The target is a GrdX family protein from Gemella.

Target sequence: MKLITNNPRFSKEKFKDIEVEYHDIDYLEVLKKVRDYVHENWEVVTHPLYGSVKPNETIYRSVVIKESTDLDVASINLISEAVGTFEKFRKNKEVPHWTDRVKDDFSVIDHDLLSNAIKRIL

Starting binder sequence: HLSDRELIERAAEIILRIVPPEDRESVARMLDSYSGNLELAFNYLRIQLAILEANAEEYSEEDQALMEEARRLLEEYAARQ

Predicted complex (target, then binder):
């Protein structure tokens, strides 16, 4: 399995049986990378918009995916809908100019959320 | 002095009043997953306060009250560090 993430808190972290793929990219580009993987026969394991903070609030996104033998139609639909939802939220409201402290707070919540999801998977 | 449990309960109470009604069930489940982690609860309270403040061209009296409650609780938490 892979964790596709733009959250620097994962960049040097190792999980059993999960490869961390960290990129210094924006939120939408994380979703697009997940979409590219899904079209190459990967499945989403965690919902691409998983969490309680909205796409126009946080700058961080982390998604667990796993390799599959076939194209997964459910994952195609989930990631396509996630991109559409992202664009809807960002069109309606821009991300505030967060201070470094607030950006760090968002990174902590994202890291905790996905670390707990990973523990439940493994 | 409030105990760690009382601080977490106060933080959760404020958070659930800040978030939109449609998000409250999912936020409550996430706060339960913090399972007594004081630092995580207050990290999330700071996030929700920042979001509420950022939406501010005009605040209702209710929003102003929530912001003051959150600021006071964050100050109490900081004083214990």
């Amino acid at each position: 399995m892979k964790l596709i993430t733009n959250n620097p808190r994962f960049s040097k972290e190792k999980f059993k049986d999960i490869e961390v793929e960290y990129h210094d990219i924006d939120y939408l580009e994380v979703l697009k990378k997940v979409r590219d993987y899904v079209h190459e026969n990967w499945e989403v394991v965690t919902h691409p918009l998983y969490g309680s903070v909205k796409p126009n609030e946080t700058i961080y996104r982390s998604v667990v995916i796993k390799e599959s033998t076939d194209l997964d139609v459910a994952s195609i639909n989930l990631i396509s809908e996630a991109v559409g939802t992202f664009e809807k939220f960002r069109k309606n409201k821009e991300v505030p100019h967060w201070t470094d402290r607030v950006k760090d707070d968002f990174s902590v919540i994202d890291h905790d959320l996905l670390s707990n999801a990973i523990k439940r998977i493994l | 002095h409030l105990s760690d449990r009382e601080l977490i309960e106060r933080a959760a109470e404020i958070i659930l009043r800040i978030v939109p009604p449609e998000d409250r069930e999912s936020v409550a489940r996430m706060l339960d997953s913090y399972s007594g982690n004081l630092e995580l609860a207050f990290n999330y309270l700071r996030i929700q306060l920042a979001i509420l403040e950022a939406n501010a061209e005009e605040y209702s009296e209710e929003d102003q009250a929530l912001m003051e409650e959150a600021r006071r609780l964050l100050e109490e938490y900081a004083a214990r560090q």

All structures and outcomes here are model predictions, untested by experiment.

The first mutant is P20F+D23Q+S26D+L40S. The binder's Pro20 and Ser26 graze target Lys54 and Ser52, respectively, Asp23 forms a salt bridge with Lys54, and Leu40 rests against target Asp112. Introduce these substitutions and what you get is a steep decline in predicted binding. No reliable complex emerges. Losing the charge pair or the leucine's bulk could be responsible, but the effects cannot be separated.

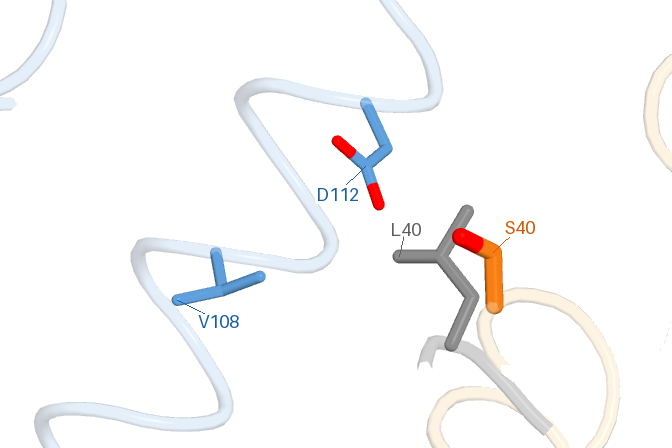
L40S beside target Val108 and Asp112, with the old side chain gray, the new one orange and target residues blue. Here and below, any dashes link polar atoms that lie close in one sampled model; some don't hold up in repeat predictions, and the text doesn't count them.

A78D changes an alanine in the binder's fourth helix that has no steady contact with the target. The binder bearing it is predicted to fall far short of the parent sequence. It has no dependable binding pose, which the contacts do not explain. Aspartate favors helices much less than alanine does, so the binder's own fold may suffer.

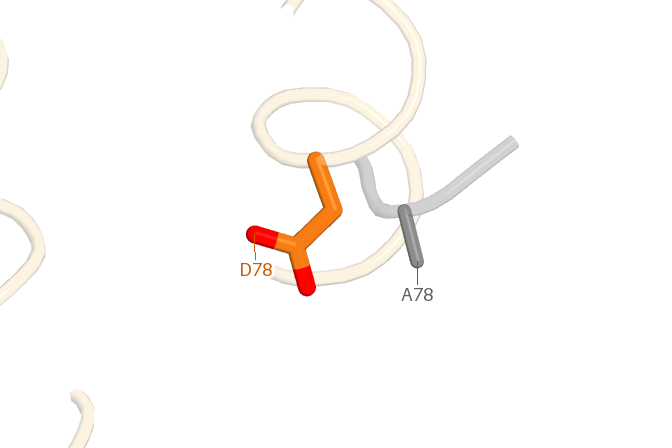
A78D, with no target residue near enough to draw.

E39K reverses a charge in the third helix, where Glu39 makes no lasting target contact. The way I read the prediction, this is a gain for binding, and the mutant becomes the parent sequence. Lys39 makes no lasting contact either, but binder Tyr34 now packs on target Ile109 and hydrogen-bonds to Asp112, while binder Glu58 pairs with target Lys93. Binder Asn43 loses its packing on target Asp105. The benefit seems indirect, perhaps from a better charge match with this acidic stretch of the target.

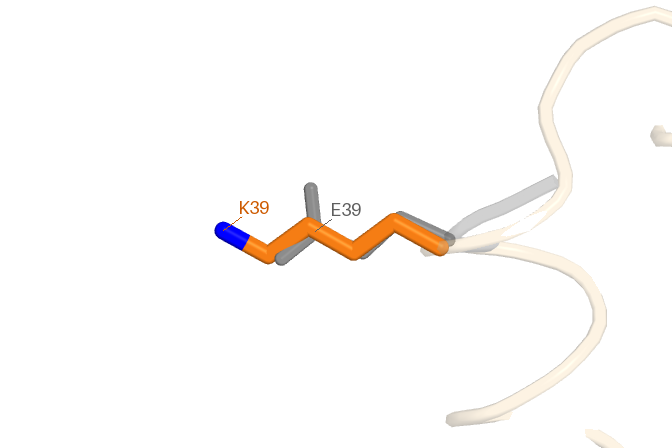
E39K, with no target residue close enough to show.

Next comes M30N+Y44E+A54M+E58L. The binder's Met30 lies against target Ser52 and Leu113, Tyr44 hydrogen-bonds to Ser52 and packs on Ile109, Ala54 sits against Pro96 and Trp98, and Glu58 pairs with Lys93. With these substitutions, the modelled complex seems far more loosely bound. It has no well-defined arrangement. Polar groups on a nonpolar patch, crowding at binder position 54 and the lost salt bridge are all plausible causes.

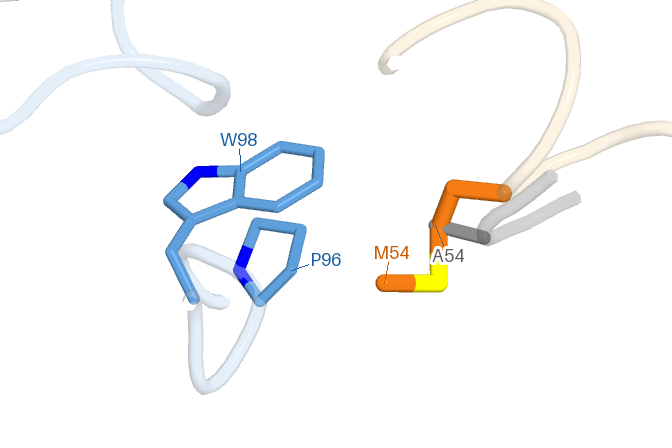
A54M beside target Pro96 and Trp98.

Y44H+I51V+N55G+E58H alters the third helix. Besides the contacts of Tyr44 and Glu58 just described, binder Ile51 packs on target Glu57 and Trp98, and binder Asn55 hydrogen-bonds to target Lys93. Make these changes and predicted binding drops sharply. The model cannot place the binder with confidence. Smaller side chains may cover the target less well, and both partners of Lys93 are replaced at once.

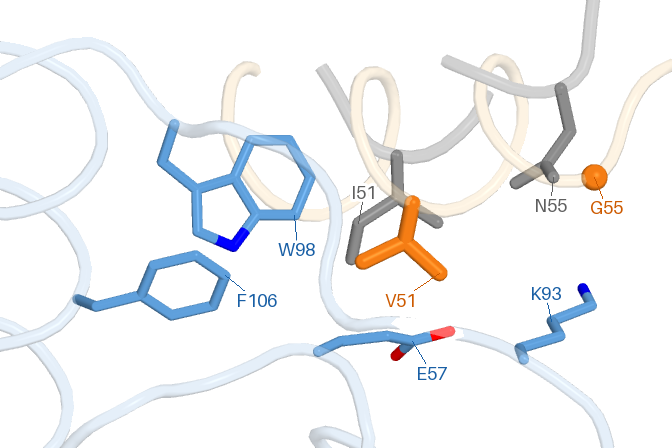
I51V and N55G among target Glu57, Lys93, Trp98 and Phe106.

S26R lengthens a side chain in the second helix, where the serine only brushes target Ser52. The binder bearing it far outperforms the parent sequence in the prediction and takes its place. Arg26 packs on Ser52 and hydrogen-bonds to its backbone, as binder Tyr44 now does too. Arginine's reach and hydrogen-bond donors probably suit this loop, outweighing the nearby positive charge of target Lys54 and the loss of binder Tyr34's bond to target Asp112.

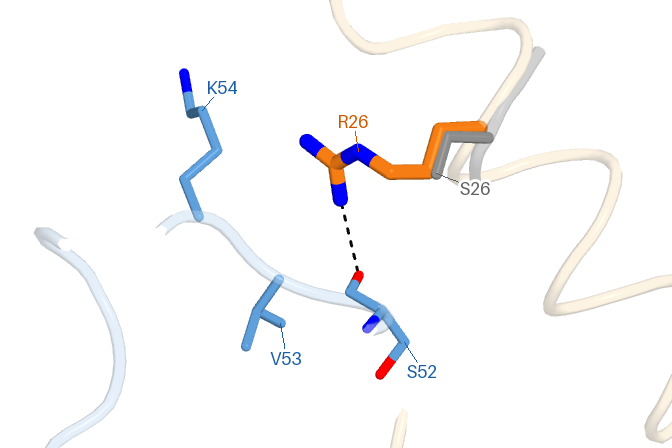
S26R beside target Ser52, Val53 and Lys54.

R26G removes the side chain that has just reached the Ser52 backbone. As I see it, this is a large loss for predicted binding. Gly26 hardly meets the loop, and binder Tyr44 trades its backbone bond for one to the serine's side chain. Binder Tyr34 regains its bond to target Asp112, which suggests that the bonds to the loop backbone matter more. Glycine may also loosen the helix.

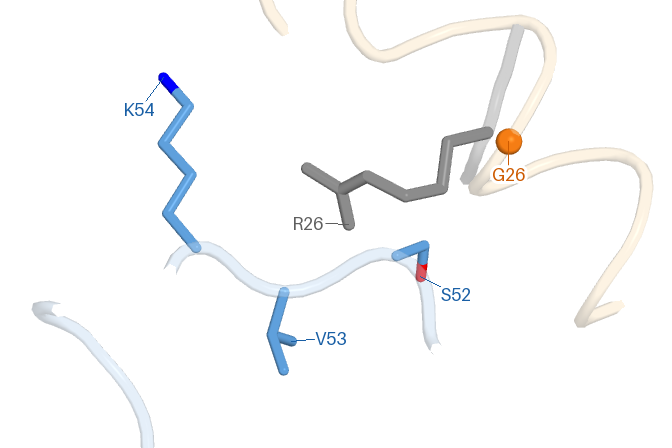
R26G beside target Ser52, Val53 and Lys54.

A50L enlarges a third-helix alanine that nestles against target Trp98 and Val102. With leucine here, the complex is predicted to be much more loosely bound. No convincing pose remains. Both side chains are nonpolar, so size is the likely problem: the helix seems to lie too close to the target to admit much more than a methyl group.

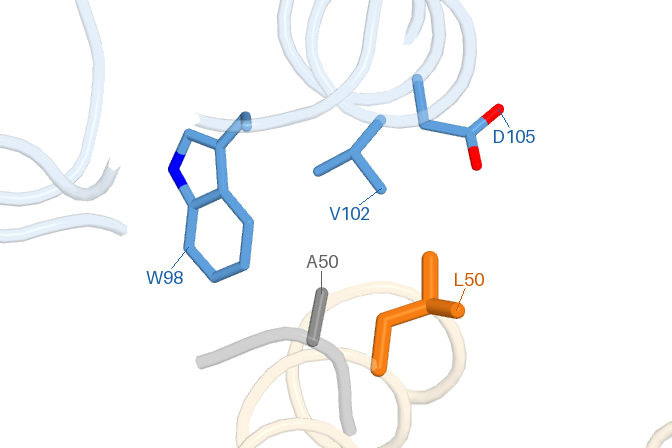
A50L among target Trp98, Val102 and Asp105.

Y44Q replaces the tyrosine that packs on target Ser52 and Ile109 while bonding to the Ser52 backbone. Introduce it and you get a large decline in computed binding. Gln44 only skims both residues. Glutamine can form hydrogen bonds, but it apparently lacks the reach and broad ring that let tyrosine engage the loop and the target helix together.

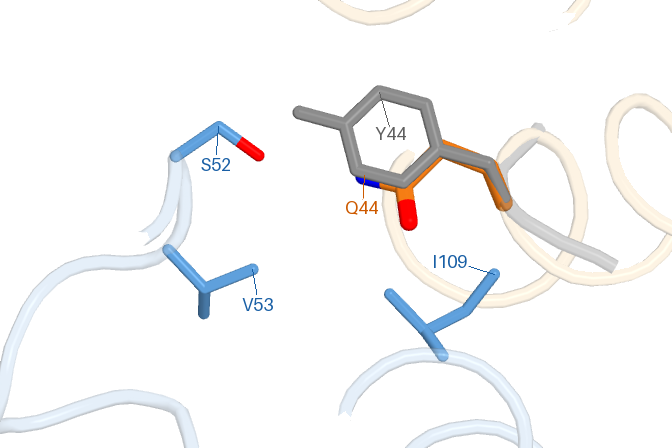
Y44Q near target Ser52, Val53 and Ile109.

In L40V+Q48Y+A50S+I51N, the original Leu40 rests on target Asp112, Gln48 grazes Ser52 and Val53, Ala50 meets Trp98 and Val102, and Ile51 packs on Glu57, Trp98 and Phe106. This binder is expected to underperform the parent sequence by a wide margin. Its position on the target is unresolved. Placing polar groups against the target's aromatic patch is a likely cost, though no substitution is isolated.

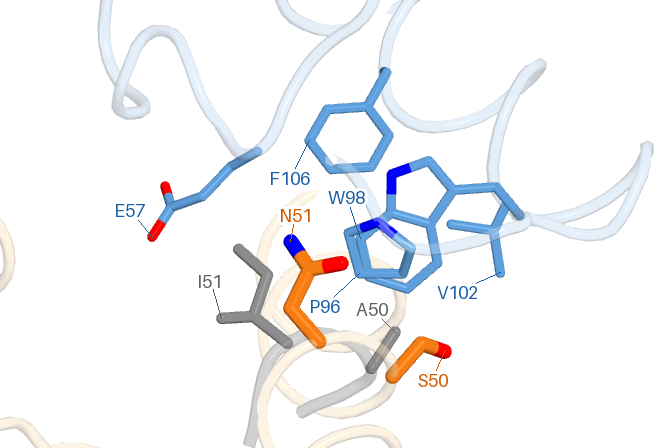
I51N and A50S, laid onto the parent's pose, near target Glu57, Pro96, Trp98, Val102 and Phe106.

R26G+S35R+N43H+E68R changes Arg26, which bonds to the target's Ser52 backbone, and Asn43, which packs on target Ile109, along with Ser35 and Glu68, which lack steady contacts. I read the prediction as a loss for binding. Gly26 leaves the loop and binder Tyr44 loses its backbone bond, while both new arginines stay clear of the target. His43, however, hydrogen-bonds to target Asp105 and packs on Val108 and Ile109. The decline is milder than with R26G alone, so something in the group, possibly the histidine, seems to compensate.

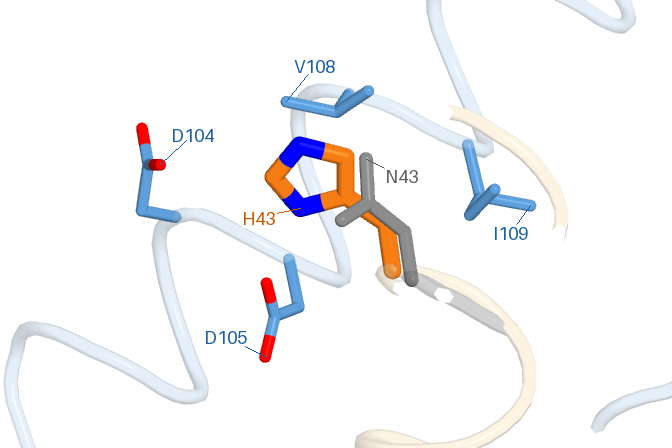
N43H among target Asp104, Asp105, Val108 and Ile109.

Consider R26H+M30F+L40V+I47W. The binder's Arg26 and Met30 contact target Ser52, Leu40 contacts Asp112, and Ile47 sits among Asp105, Phe106 and Ile109. With this set, the modelled complex seems far less tightly bound. No trustworthy pose is found. Tryptophan may be too bulky for the middle of the interface, and histidine lacks arginine's reach, but neither can be singled out.

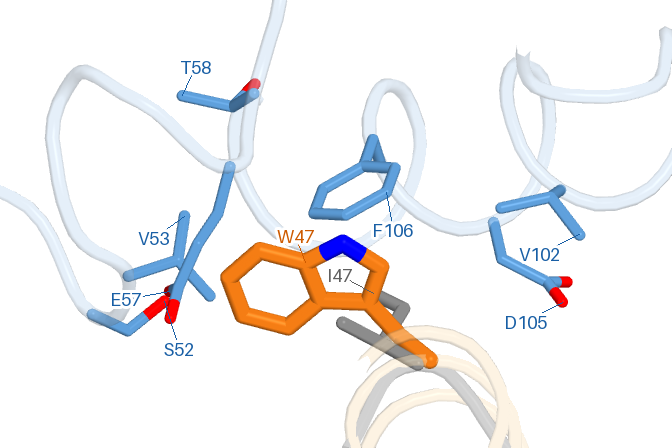
I47W, laid onto the parent's pose, near target Ser52, Val53, Glu57, Val102, Asp105 and Phe106.

R26L+R46Q+I47P+Q48K again changes Arg26 and Ile47. It also replaces Gln48, lightly touching target Ser52 and Val53, and Arg46, which forms a salt bridge with target Asp105 and packs on Arg101. Introduce these and predicted binding falls steeply. The binder finds no settled position. Proline could disrupt the main binding helix, and neither leucine nor glutamine preserves the charge of the arginine it replaces.

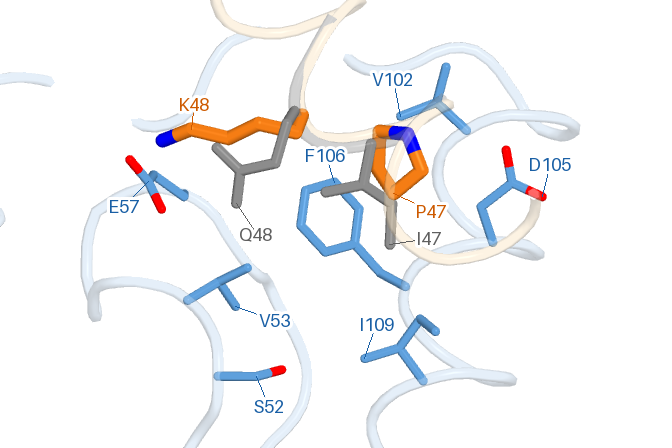
I47P and Q48K, laid onto the parent's pose, near target Ser52, Val53, Asp105, Phe106 and Ile109.

R46L tests Arg46 alone, a residue that pairs with target Asp105 but also lies near the like charge of target Arg101. The binder bearing it is predicted to do far worse than the parent sequence. It too lacks a credible pose. The salt bridge is probably worth more than any relief from repulsion, and leucine offers the aspartate no polar partner.

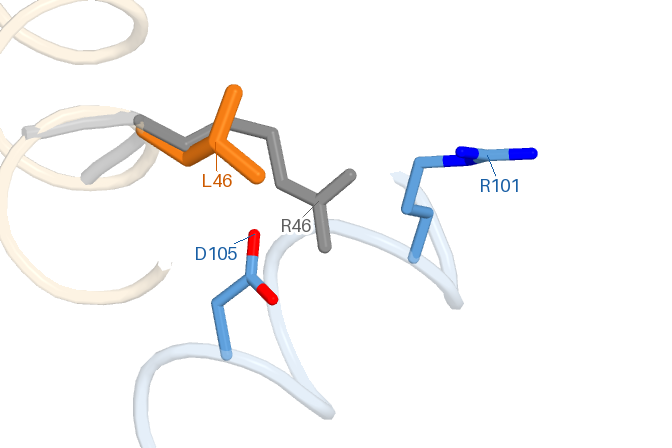
R46L, laid onto the parent's pose, beside target Arg101 and Asp105.

In E13A+M30F+N43H+E68R, binder Met30 starts out against target Ser52 and binder Asn43 against target Ile109, while Glu13 and Glu68 have no steady contacts. To my eye the prediction shows a gain for binding, and all these substitutions enter the parent sequence. Phe30 covers target Ser52 and Leu113, and His43 again bonds to Asp105 while packing on Val108 and Ile109. Ala13 and Arg68 remain away from the target. The rings plausibly fill out the interface, although the credit belongs to the group.

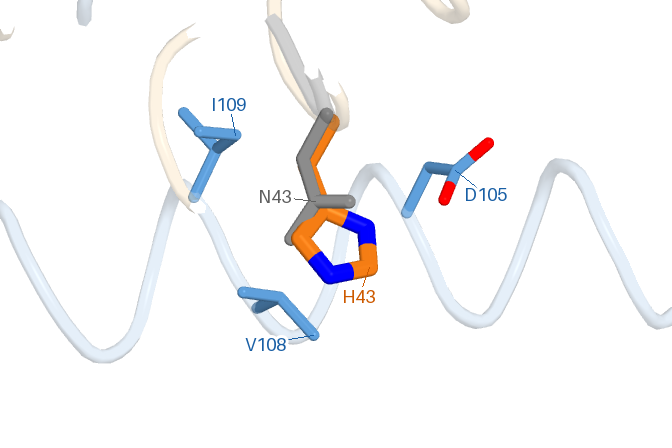
N43H against target Asp105, Val108 and Ile109.

R26G+R29G+F30M+Y77F changes Arg26, bonded to the target's Ser52 backbone, and Phe30, packed on Ser52 and Leu113. Binder Arg29 and Tyr77 make no lasting target contact. With these changes, the complex is predicted to be much more loosely bound. Met30 keeps the same partners, and Gly29 and Phe77 gain none, but Gly26 merely brushes Ser52 and binder Tyr44 loses its backbone bond. This echoes R26G alone, and another glycine may further weaken the helix.

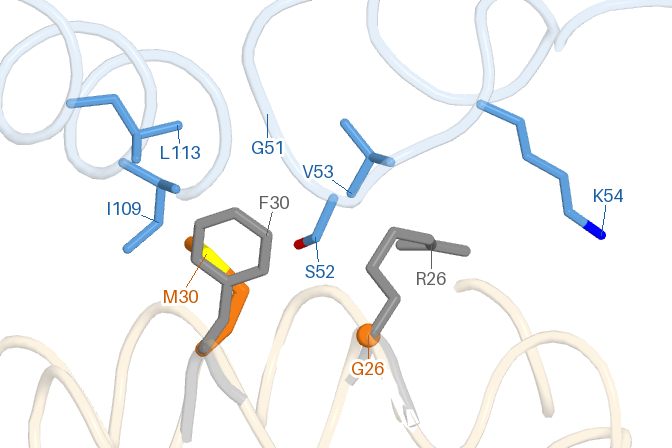
F30M and R26G near target Gly51, Ser52, Val53, Lys54, Ile109 and Leu113.

R26N+F30Y+Q48D+A50I revisits binder Arg26, Phe30 and Gln48, all touching target Ser52, and Ala50, set against target Trp98 and Val102. Make these substitutions and the result is a large decline in expected binding. The model gives no firm placement. Isoleucine may crowd position 50 as leucine seems to, and asparagine may be too short at 26, though the causes remain entangled.

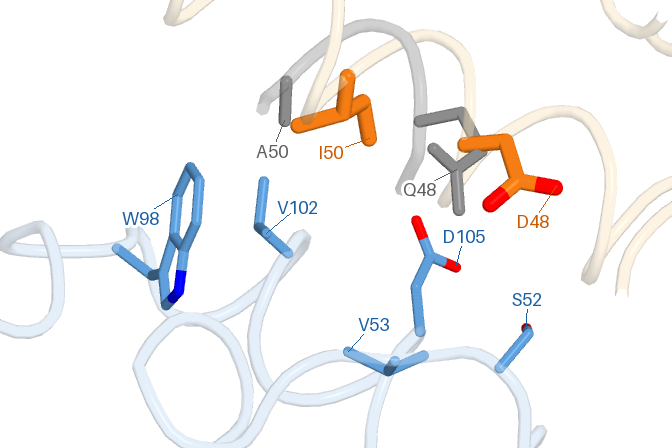
A50I and Q48D near target Ser52, Val53, Trp98, Val102 and Asp105.

L40M exchanges the leucine resting on target Asp112 for a longer, more flexible side chain. The binder bearing it performs about like the parent sequence in the prediction, so leucine stays. Met40 reaches target Val108 and Ile109 as well as Asp112. Its flexibility may offset the extra packing; touching more residues does not by itself improve a design.

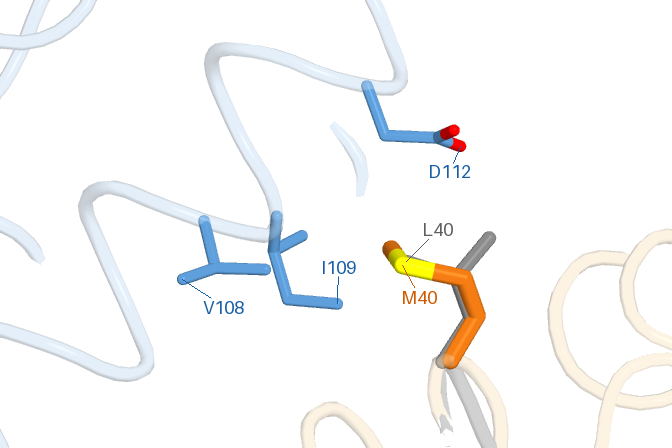
L40M beside target Val108, Ile109 and Asp112.

The best design carries E13A+S26R+M30F+E39K+N43H+E68R. It has a confidently modelled interface and is predicted to bind far better than the starting binder.

Final binder sequence: HLSDRELIERAAAIILRIVPPEDRERVARFLDSYSGNLKLAFHYLRIQLAILEANAEEYSEEDQALMREARRLLEEYAARQ

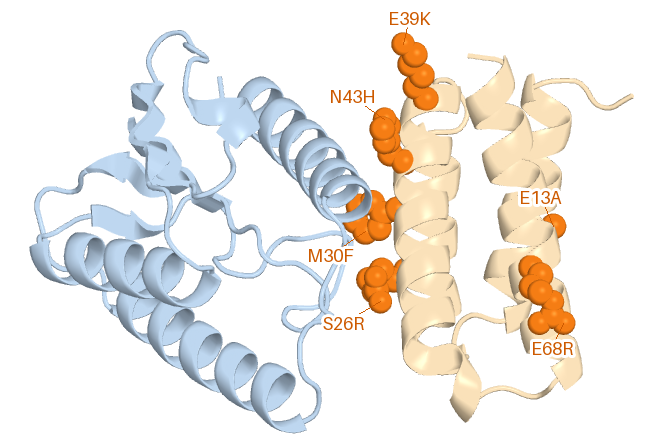
The final complex, with the target pale blue, the binder pale orange and side chains changed from the start as orange spheres.

Against this target, the predictions favor a binder whose third helix lies along the target helix bearing Asp105 and Ile109, while its second helix reaches the Ser52 loop. The clearest preferences in the binder are Arg26 and Tyr44 for that loop's backbone, Arg46 for target Asp105, and a small Ala50 against target Trp98 and Val102. Lys39 is also favored, apparently indirectly.

Less directly supported are nonpolar side chains at binder positions 47, 51 and 54 along the target's Phe106, Trp98 and Pro96, and the rings of Phe30 and His43. Binder Asp23 and Asn55 supply polar partners for target Lys54 and Lys93, and position 40 accepts leucine or methionine. The predictions argue against shortening binder residues 26 or 44, removing the charge at 46 or adding bulk at 50. They also suggest caution with glycine, proline or aspartate substitutions in the binder's helices, even away from the target.